Engineer: The target is the Activator of Hsp90 ATPase homologue 1/2-like C-terminal domain-containing protein, from bacteria.

Target sequence: MSTATPTTPTTPTTPMSTTAENETVHTLDIRRDIFIAASPEIAFEALLEELGPGSQMPDGKPFPMKIEPWAGGRWFRDMGESGGHKYGHLWGHVQVIKAPTLLELAGPMPMSYPAINHVQYRIKAEGGGTRLSLIHRAMGLIPKEHRDGMPEGWEHGLTRIKQVAERKAGAKR

Starting minibinder: MEEKIRALVRKVRFLHRFFSVEEAVDAAFYFYRYYFGEDDDDDDEEIFEAIERIVREYWENGISDEDLEEAFREAFR

This is the structural model for those sequences.
């Protein structure tokens, strides 16, 4: 005697992972800090320079931005004009500025897709120099490539700020 | 020419890691002008359109580095 319950196999319906992945909200929480052998004031100058006209690709090629250092000021890249139209990328606005200790920026950064970013730089005197802390928090439809790349970009940026600040400090001596 | 095309390809690969396509197109054209010279204004619209098409294809479909080089080579003669 056998009791077999025949199961009629139907092709399994797998949810479309690409659609679910395209609509998944991700978060970032990136924290870095670096010691700078310069005063807080010089470190803050170097920060504004690196976020604006001194901006570079990680290979050292200039790719300047602009930052307006007041609450509500723009942080953006001016890409010029073509055909009578201005081109540009709005990265965000200054949300809080308390020079030389605090700069907060909020906006899309290079994420021309649904995402919100909050970037805090804090500068604190430490051991004859300065501790610069970065906190980048984000949420949105952030693709994996960008989630994976952001920490490396921040490490490059902090190193650049240190180099610029220490060069400025040496020139003042 | 080939060194400039390879430099542009390396830059586009780097942009892919950090920039959305809308910013990457403009950045790629910026670096094209940086590598190939500022005096080619008469062809800028054609070059921009070609760069946009190539960069969007790379973002959307992940074409190979070799195909990316060939596409730029064809676009720039």
């Amino acid at each position: 005697m056998s009791t077999a319950t025949p199961t009629t196999p139907t092709t399994p319906t797998t949810p479309m992972s690409t659609t679910a992945e395209n609509e998944t909200v991700h978060t970032l929480d990136i924290r870095r800090d670096i010691f700078i052998a310069a005063s807080p004031e010089i470190a803050f100058e170097a920060l504004l320079e690196e976020l604006g006209p001194g901006s570079q690709m990680p290979d050292g090629k200039p790719f300047p931005m602009k930052i307006e250092p007041w609450a509500g000021g723009r942080w953006f890249r001016d890409m010029g004009e073509s055909g009578g139209h201005k081109y540009g990328h709005l990265w965000g606005h200054v949300q809080v500025i308390k020079a030389p200790t605090l700069l907060e920026l909020a906006g899309p950064m290079p994420m021309s897709y649904p995402a919100i970013n909050h970037v805090q730089y804090r500068i604190k005197a430490e051991g004859g120099g300065t501790r610069l802390s970065l906190i980048h928090r984000a949420m949105g439809l952030i693709p994996k490539e960008h989630r994976d790349g952001m920490p490396e970009g921040w490490e490059h940026g902090l190193t650049r700020i240190k180099q610029v600040a220490e060069r400025k400090a040496g020139a003042k001596r | 020419m080939e060194e400039k095309i390879r430099a542009l390809v390396r830059k586009v690969r780097f942009l892919h890691r950090f920039f959305s396509v809308e910013e990457a197109v403009d950045a790629a054209f910026y670096f094209y002008r940086y590598y190939f010279g500022e005096d080619d204004d008469d062809d800028d619209e054609e070059i921009f359109e070609a760069i946009e098409r190539i960069v969007r294809e790379y973002w959307e479909n992940g074409i190979s580095d070799e195909d990316l080089e060939e596409a730029f080579r064809e676009a720039f003669r």

Analyst: Every structure and outcome here comes from a model's prediction of the interface, not from measurement.

Engineer: What does F18S/F19Q do to the binder?

Analyst: Both sit in a binder loop, F18 against target G149 and F19 against target F63, W91 and P110. Predicted binding is greatly reduced, with no reliable placement of the binder. Polar side chains probably suit this hydrophobic patch poorly.

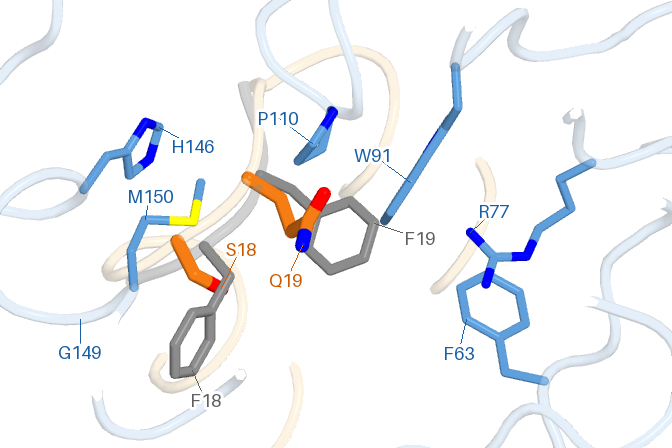
F18S/F19Q overlaid on the starting pose, old side chains gray and new orange, with target residues including F63, W91 and G149 in blue. In every panel, a dashed line is a polar contact in that particular model; some don't hold up in repeat predictions, and the text doesn't count them.

Engineer: And F19L/F31L?

Analyst: Binder F31, in helix 2, touches target M57 and shares F63 with F19. This mutant scores far below the start, and its pose is uncertain. Leucine is still hydrophobic, so ring size or shape may matter at one or both positions.

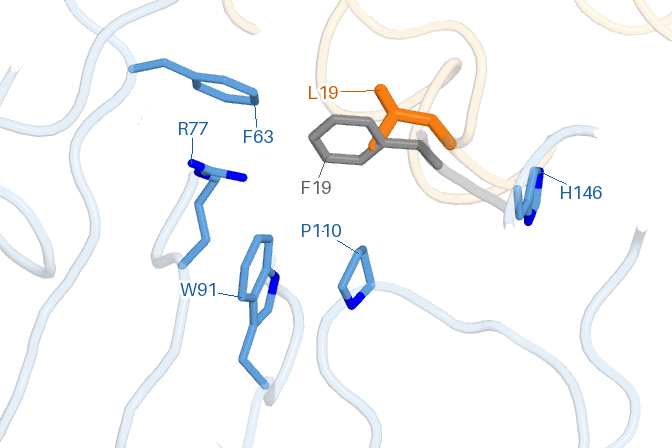
F19L beside target F63, W91 and P110.

Engineer: What about F14W/D44E?

Analyst: F14, in helix 1, rests on target P58, while D44, in helix 3, has no consistent partner. Predicted binding is improved, making this the reference that further mutations build on. W14 covers target M57 as well as P58, and E44 grazes S82. The broader ring plausibly buries more surface, though neither mutation is tested alone.

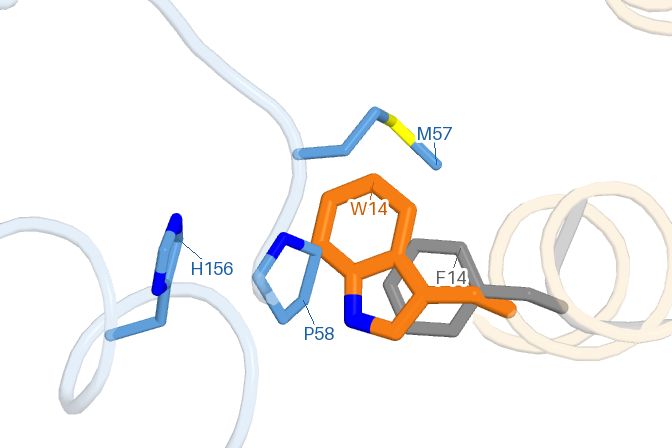
F14W with target M57, P58 and H156.

Engineer: How does E44V/W59P fare?

Analyst: From helix 3, E44 and W59 brush target S82 and H146 respectively. The mutant is a much poorer predicted binder. V44 still brushes S82, P59 has no stable contact, and binder H16, D26 and Y30 lose some packing. Proline may distort the helix.

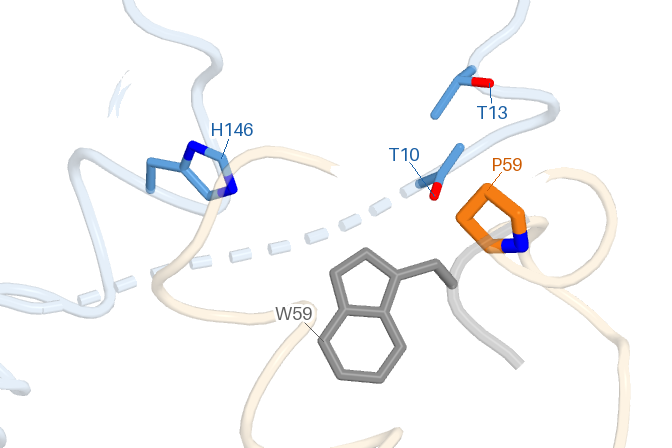
W59P with target T10, T13 and H146.

Engineer: What happens with E23Y/F31H?

Analyst: E23, in helix 2, lies against target H89 and P110 and hydrogen-bonds to W91, while F31 meets M57 and F63. The pair scores far below the reference. Y23 reaches target F63 and R77 but lacks the W91 bond, and binder F19 loses F63. H31 keeps its neighbours. Tyrosine may crowd F19, or histidine may be too polar for its site.

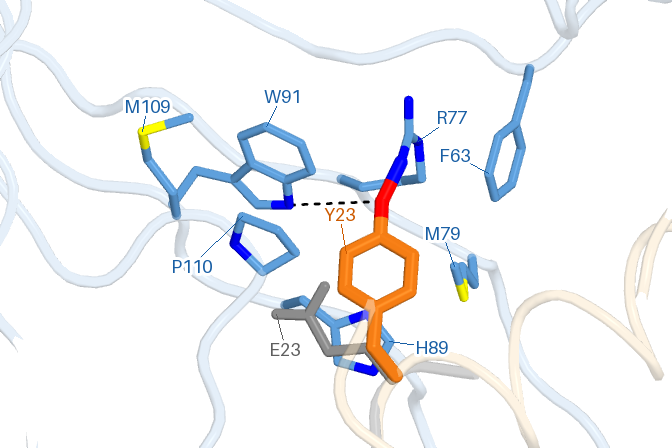
E23Y among target F63, R77, H89 and W91.

Engineer: And E23H/F76L?

Analyst: E23 has that bond to target W91, and F76, in helix 4, makes no lasting target contact. Predicted binding is essentially unchanged, so the reference stays. H23 still lies against H89 and P110 without the W91 bond, which suggests that bond is dispensable.

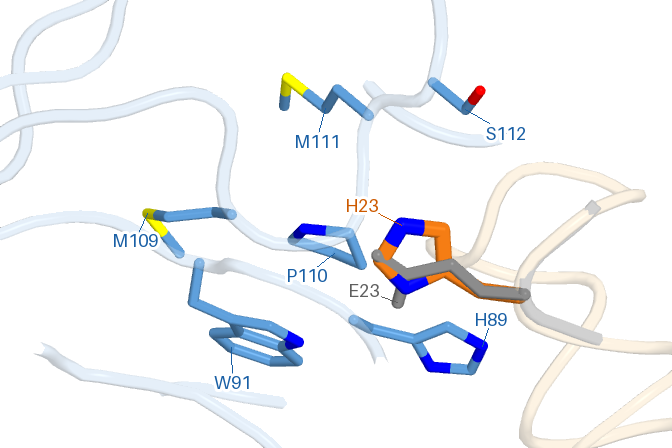
E23H near target H89, W91 and P110.

Engineer: What comes of E22D/R33V?

Analyst: In helix 2, E22 leans on target S112, and R33 has no regular partner on the target. By the model, this mutant is far less likely to bind, and no dependable pose emerges. The contacts don't explain so large a drop, though aspartate and valine both tend to weaken helices.

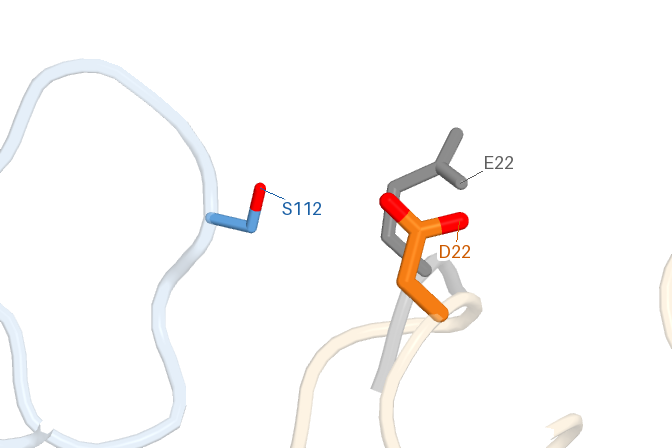
E22D overlaid on the reference pose, beside target S112.

Engineer: How about R17K/E23H?

Analyst: R17, in helix 1, touches target G149 and forms a salt bridge with E152, while E23 meets H89, W91 and P110. Predicted binding is sharply reduced. K17 only skims the target helix, without the bridge, and H23 bonds to the P110 backbone. Since E23H is tolerated alongside F76L, lysine's shorter reach is the likelier cause.

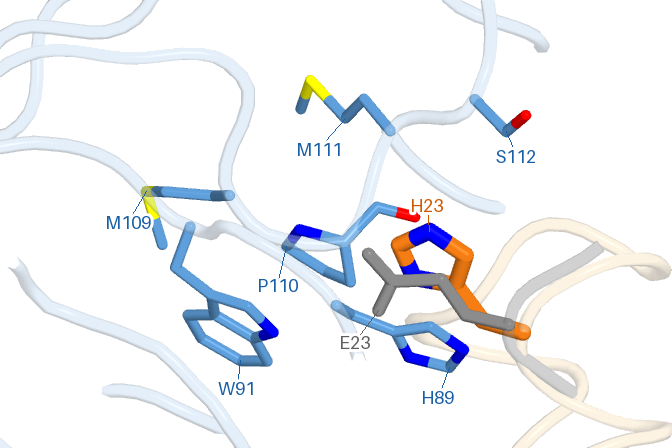
E23H with target H89, P110 and S112.

Engineer: What does F19M/A27L give?

Analyst: Binder F19 and A27, the latter in helix 2, both press on target F63. The result is a far poorer predicted binder with no trustworthy pose. Losing the ring could loosen the packing, and leucine may not fit alanine's space.

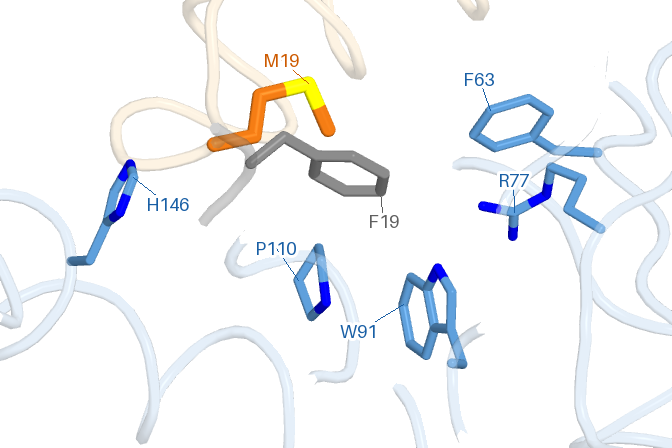
F19M overlaid on the reference pose, near target F63, W91 and P110.

Engineer: And R17L/F48L?

Analyst: R17 pairs with target E152, and F48, in helix 3, lightly touches target Y87. This scores far below the reference. L17 makes only glancing contacts, and L48 has no steady one. The missing salt bridge would fit the lysine result, although F48L might also disturb the binder's fold.

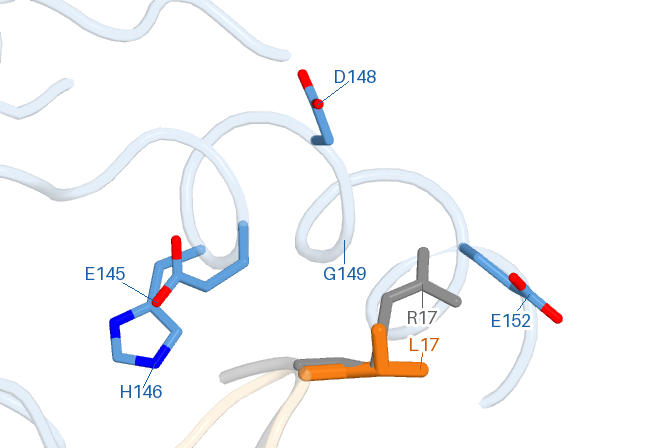
R17L facing target E145, H146, G149 and E152.

Engineer: Where does E22D/Y30L land?

Analyst: E22 touches target S112. Y30, also in helix 2, rests on target F63 and M79 and hydrogen-bonds to the P62 backbone. Predicted binding is greatly reduced, and the pose is unresolved. Leucine cannot make that bond, but both mutants carrying E22D fare badly, so either mutation could be responsible.

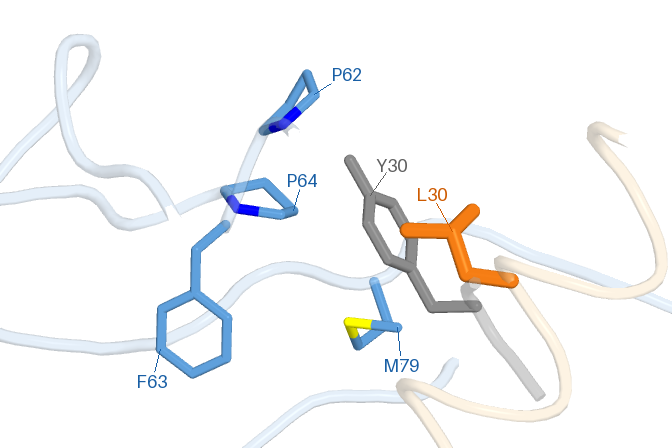
Y30L beside target P62, F63 and M79.

Engineer: What about K11I/F19Y?

Analyst: K11, in helix 1, lies along target M57 and K61 and forms a salt bridge with D59, while F19 occupies the F63, W91 and P110 patch. The mutant scores about level with the reference and is not kept. I11 retains only M57. Y19 preserves the ring's packing and bonds to target R77, and binder Y35 bonds to D59. Both mutations may be harmless, or gains may offset losses.

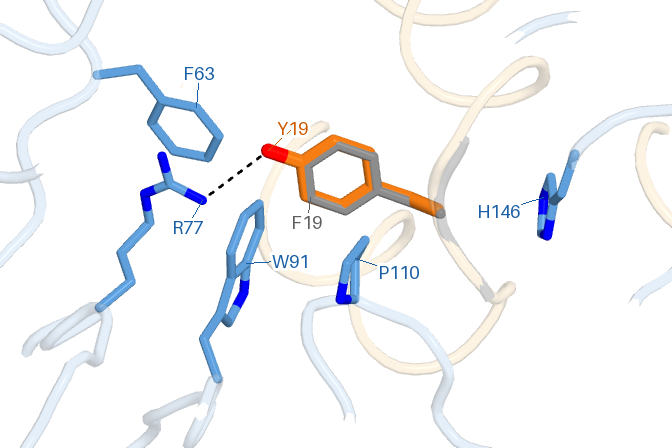
F19Y among target F63, R77, W91 and P110.

Engineer: How does A27F/E44Y do?

Analyst: A27 sits against target F63, and E44 grazes S82. The model makes this mutant much less likely to bind. F27 extends to target R77, M79 and H89, but binder F19 loses F63, binder F18 loses M150, and Y44 finds no stable partner. As with leucine, bulk at 27 may displace neighbouring contacts.

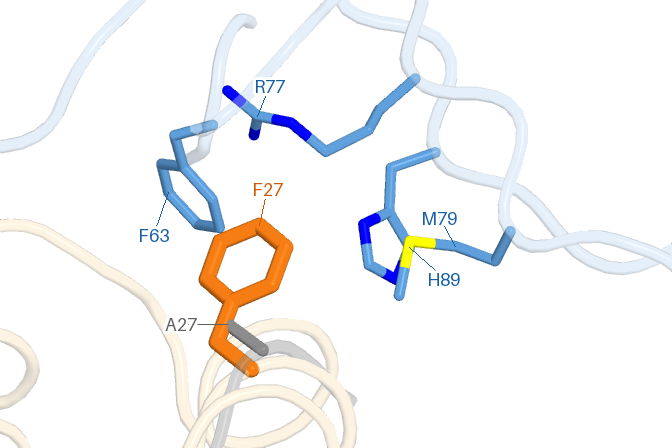
A27F with target F63, R77, M79 and H89.

Engineer: And H16M/E23Q?

Analyst: H16, in helix 1, touches target E145 and bonds through its backbone to H146, while E23 meets H89, W91 and P110. This is a better predicted binder and becomes the reference. M16 keeps just the backbone bond. Q23 retains glutamate's contacts and adds hydrogen bonds to target S112 and the M109 backbone, and binder W59 settles onto P143 and E145. An amide can donate hydrogen bonds where glutamate cannot, which may explain the gain, though M16 could contribute.

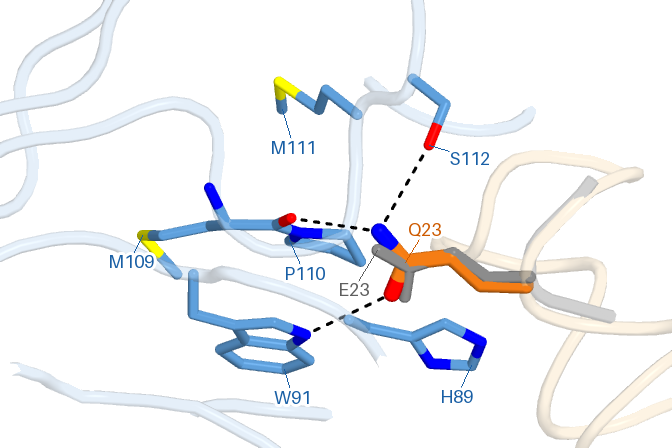
E23Q among target W91, M109, P110 and S112.

Engineer: What does F19M/W59K do?

Analyst: F19 meets target F63, W91 and P110, and W59 now lies on P143, E145 and H146. Predicted binding is reduced. M19 keeps P110 and the backbone bond to H146 but loses both aromatic partners. K59 forms a salt bridge with E145 and a hydrogen bond to H146. These apparently fail to make up for the lost ring packing.

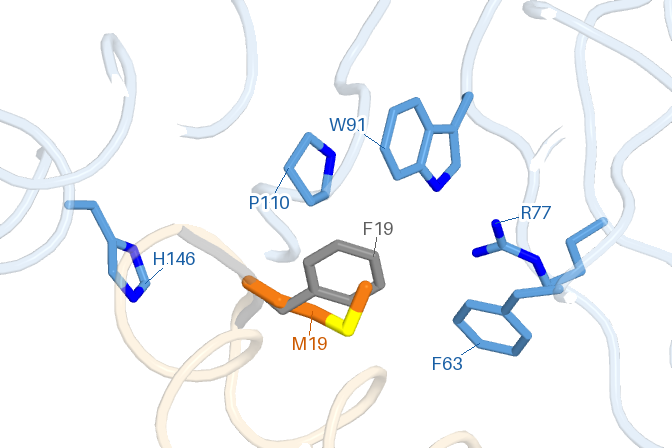
F19M beside target F63, W91, P110 and H146.

Engineer: Which design is best overall?

Analyst: The best predicted binder carries F14W/H16M/E23Q/D44E: MEEKIRALVRKVRWLMRFFSVEQAVDAAFYFYRYYFGEDDDDDEEEIFEAIERIVREYWENGISDEDLEEAFREAFR

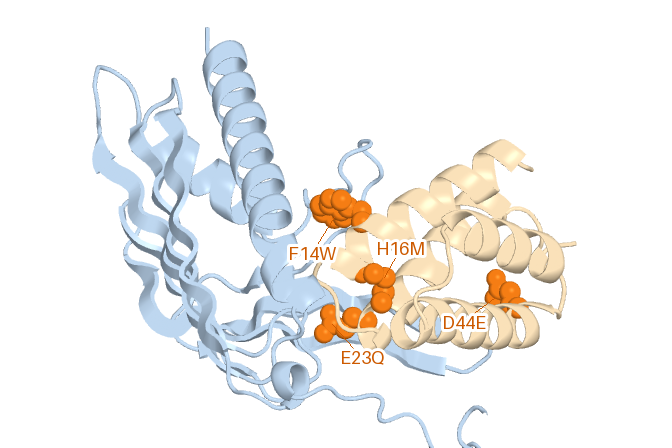
The final complex, target pale blue and binder pale orange, with the mutated side chains as orange spheres.

Engineer: So what does this target want from a binder?

Analyst: The predictions favor aromatic rings over its hydrophobic surface: binder W14 on target M57 and P58, F18 on M150, phenylalanine or tyrosine at 19 against F63, W91 and P110, and Y30 and F31 around F63.

For polar contacts, they favor arginine at 17 reaching target E152, and glutamine at 23 bonding to W91 and the loop from M109 to S112. Binder S20 also bonds to that loop, though it is never varied.

Because the mutations come in pairs, lessons about single positions remain inferences. The predictions lean toward keeping the binder's small A27, its E22 and its W59, and away from non-aromatic residues at 19, bulk at 27, tyrosine at 23 and proline in helix 3.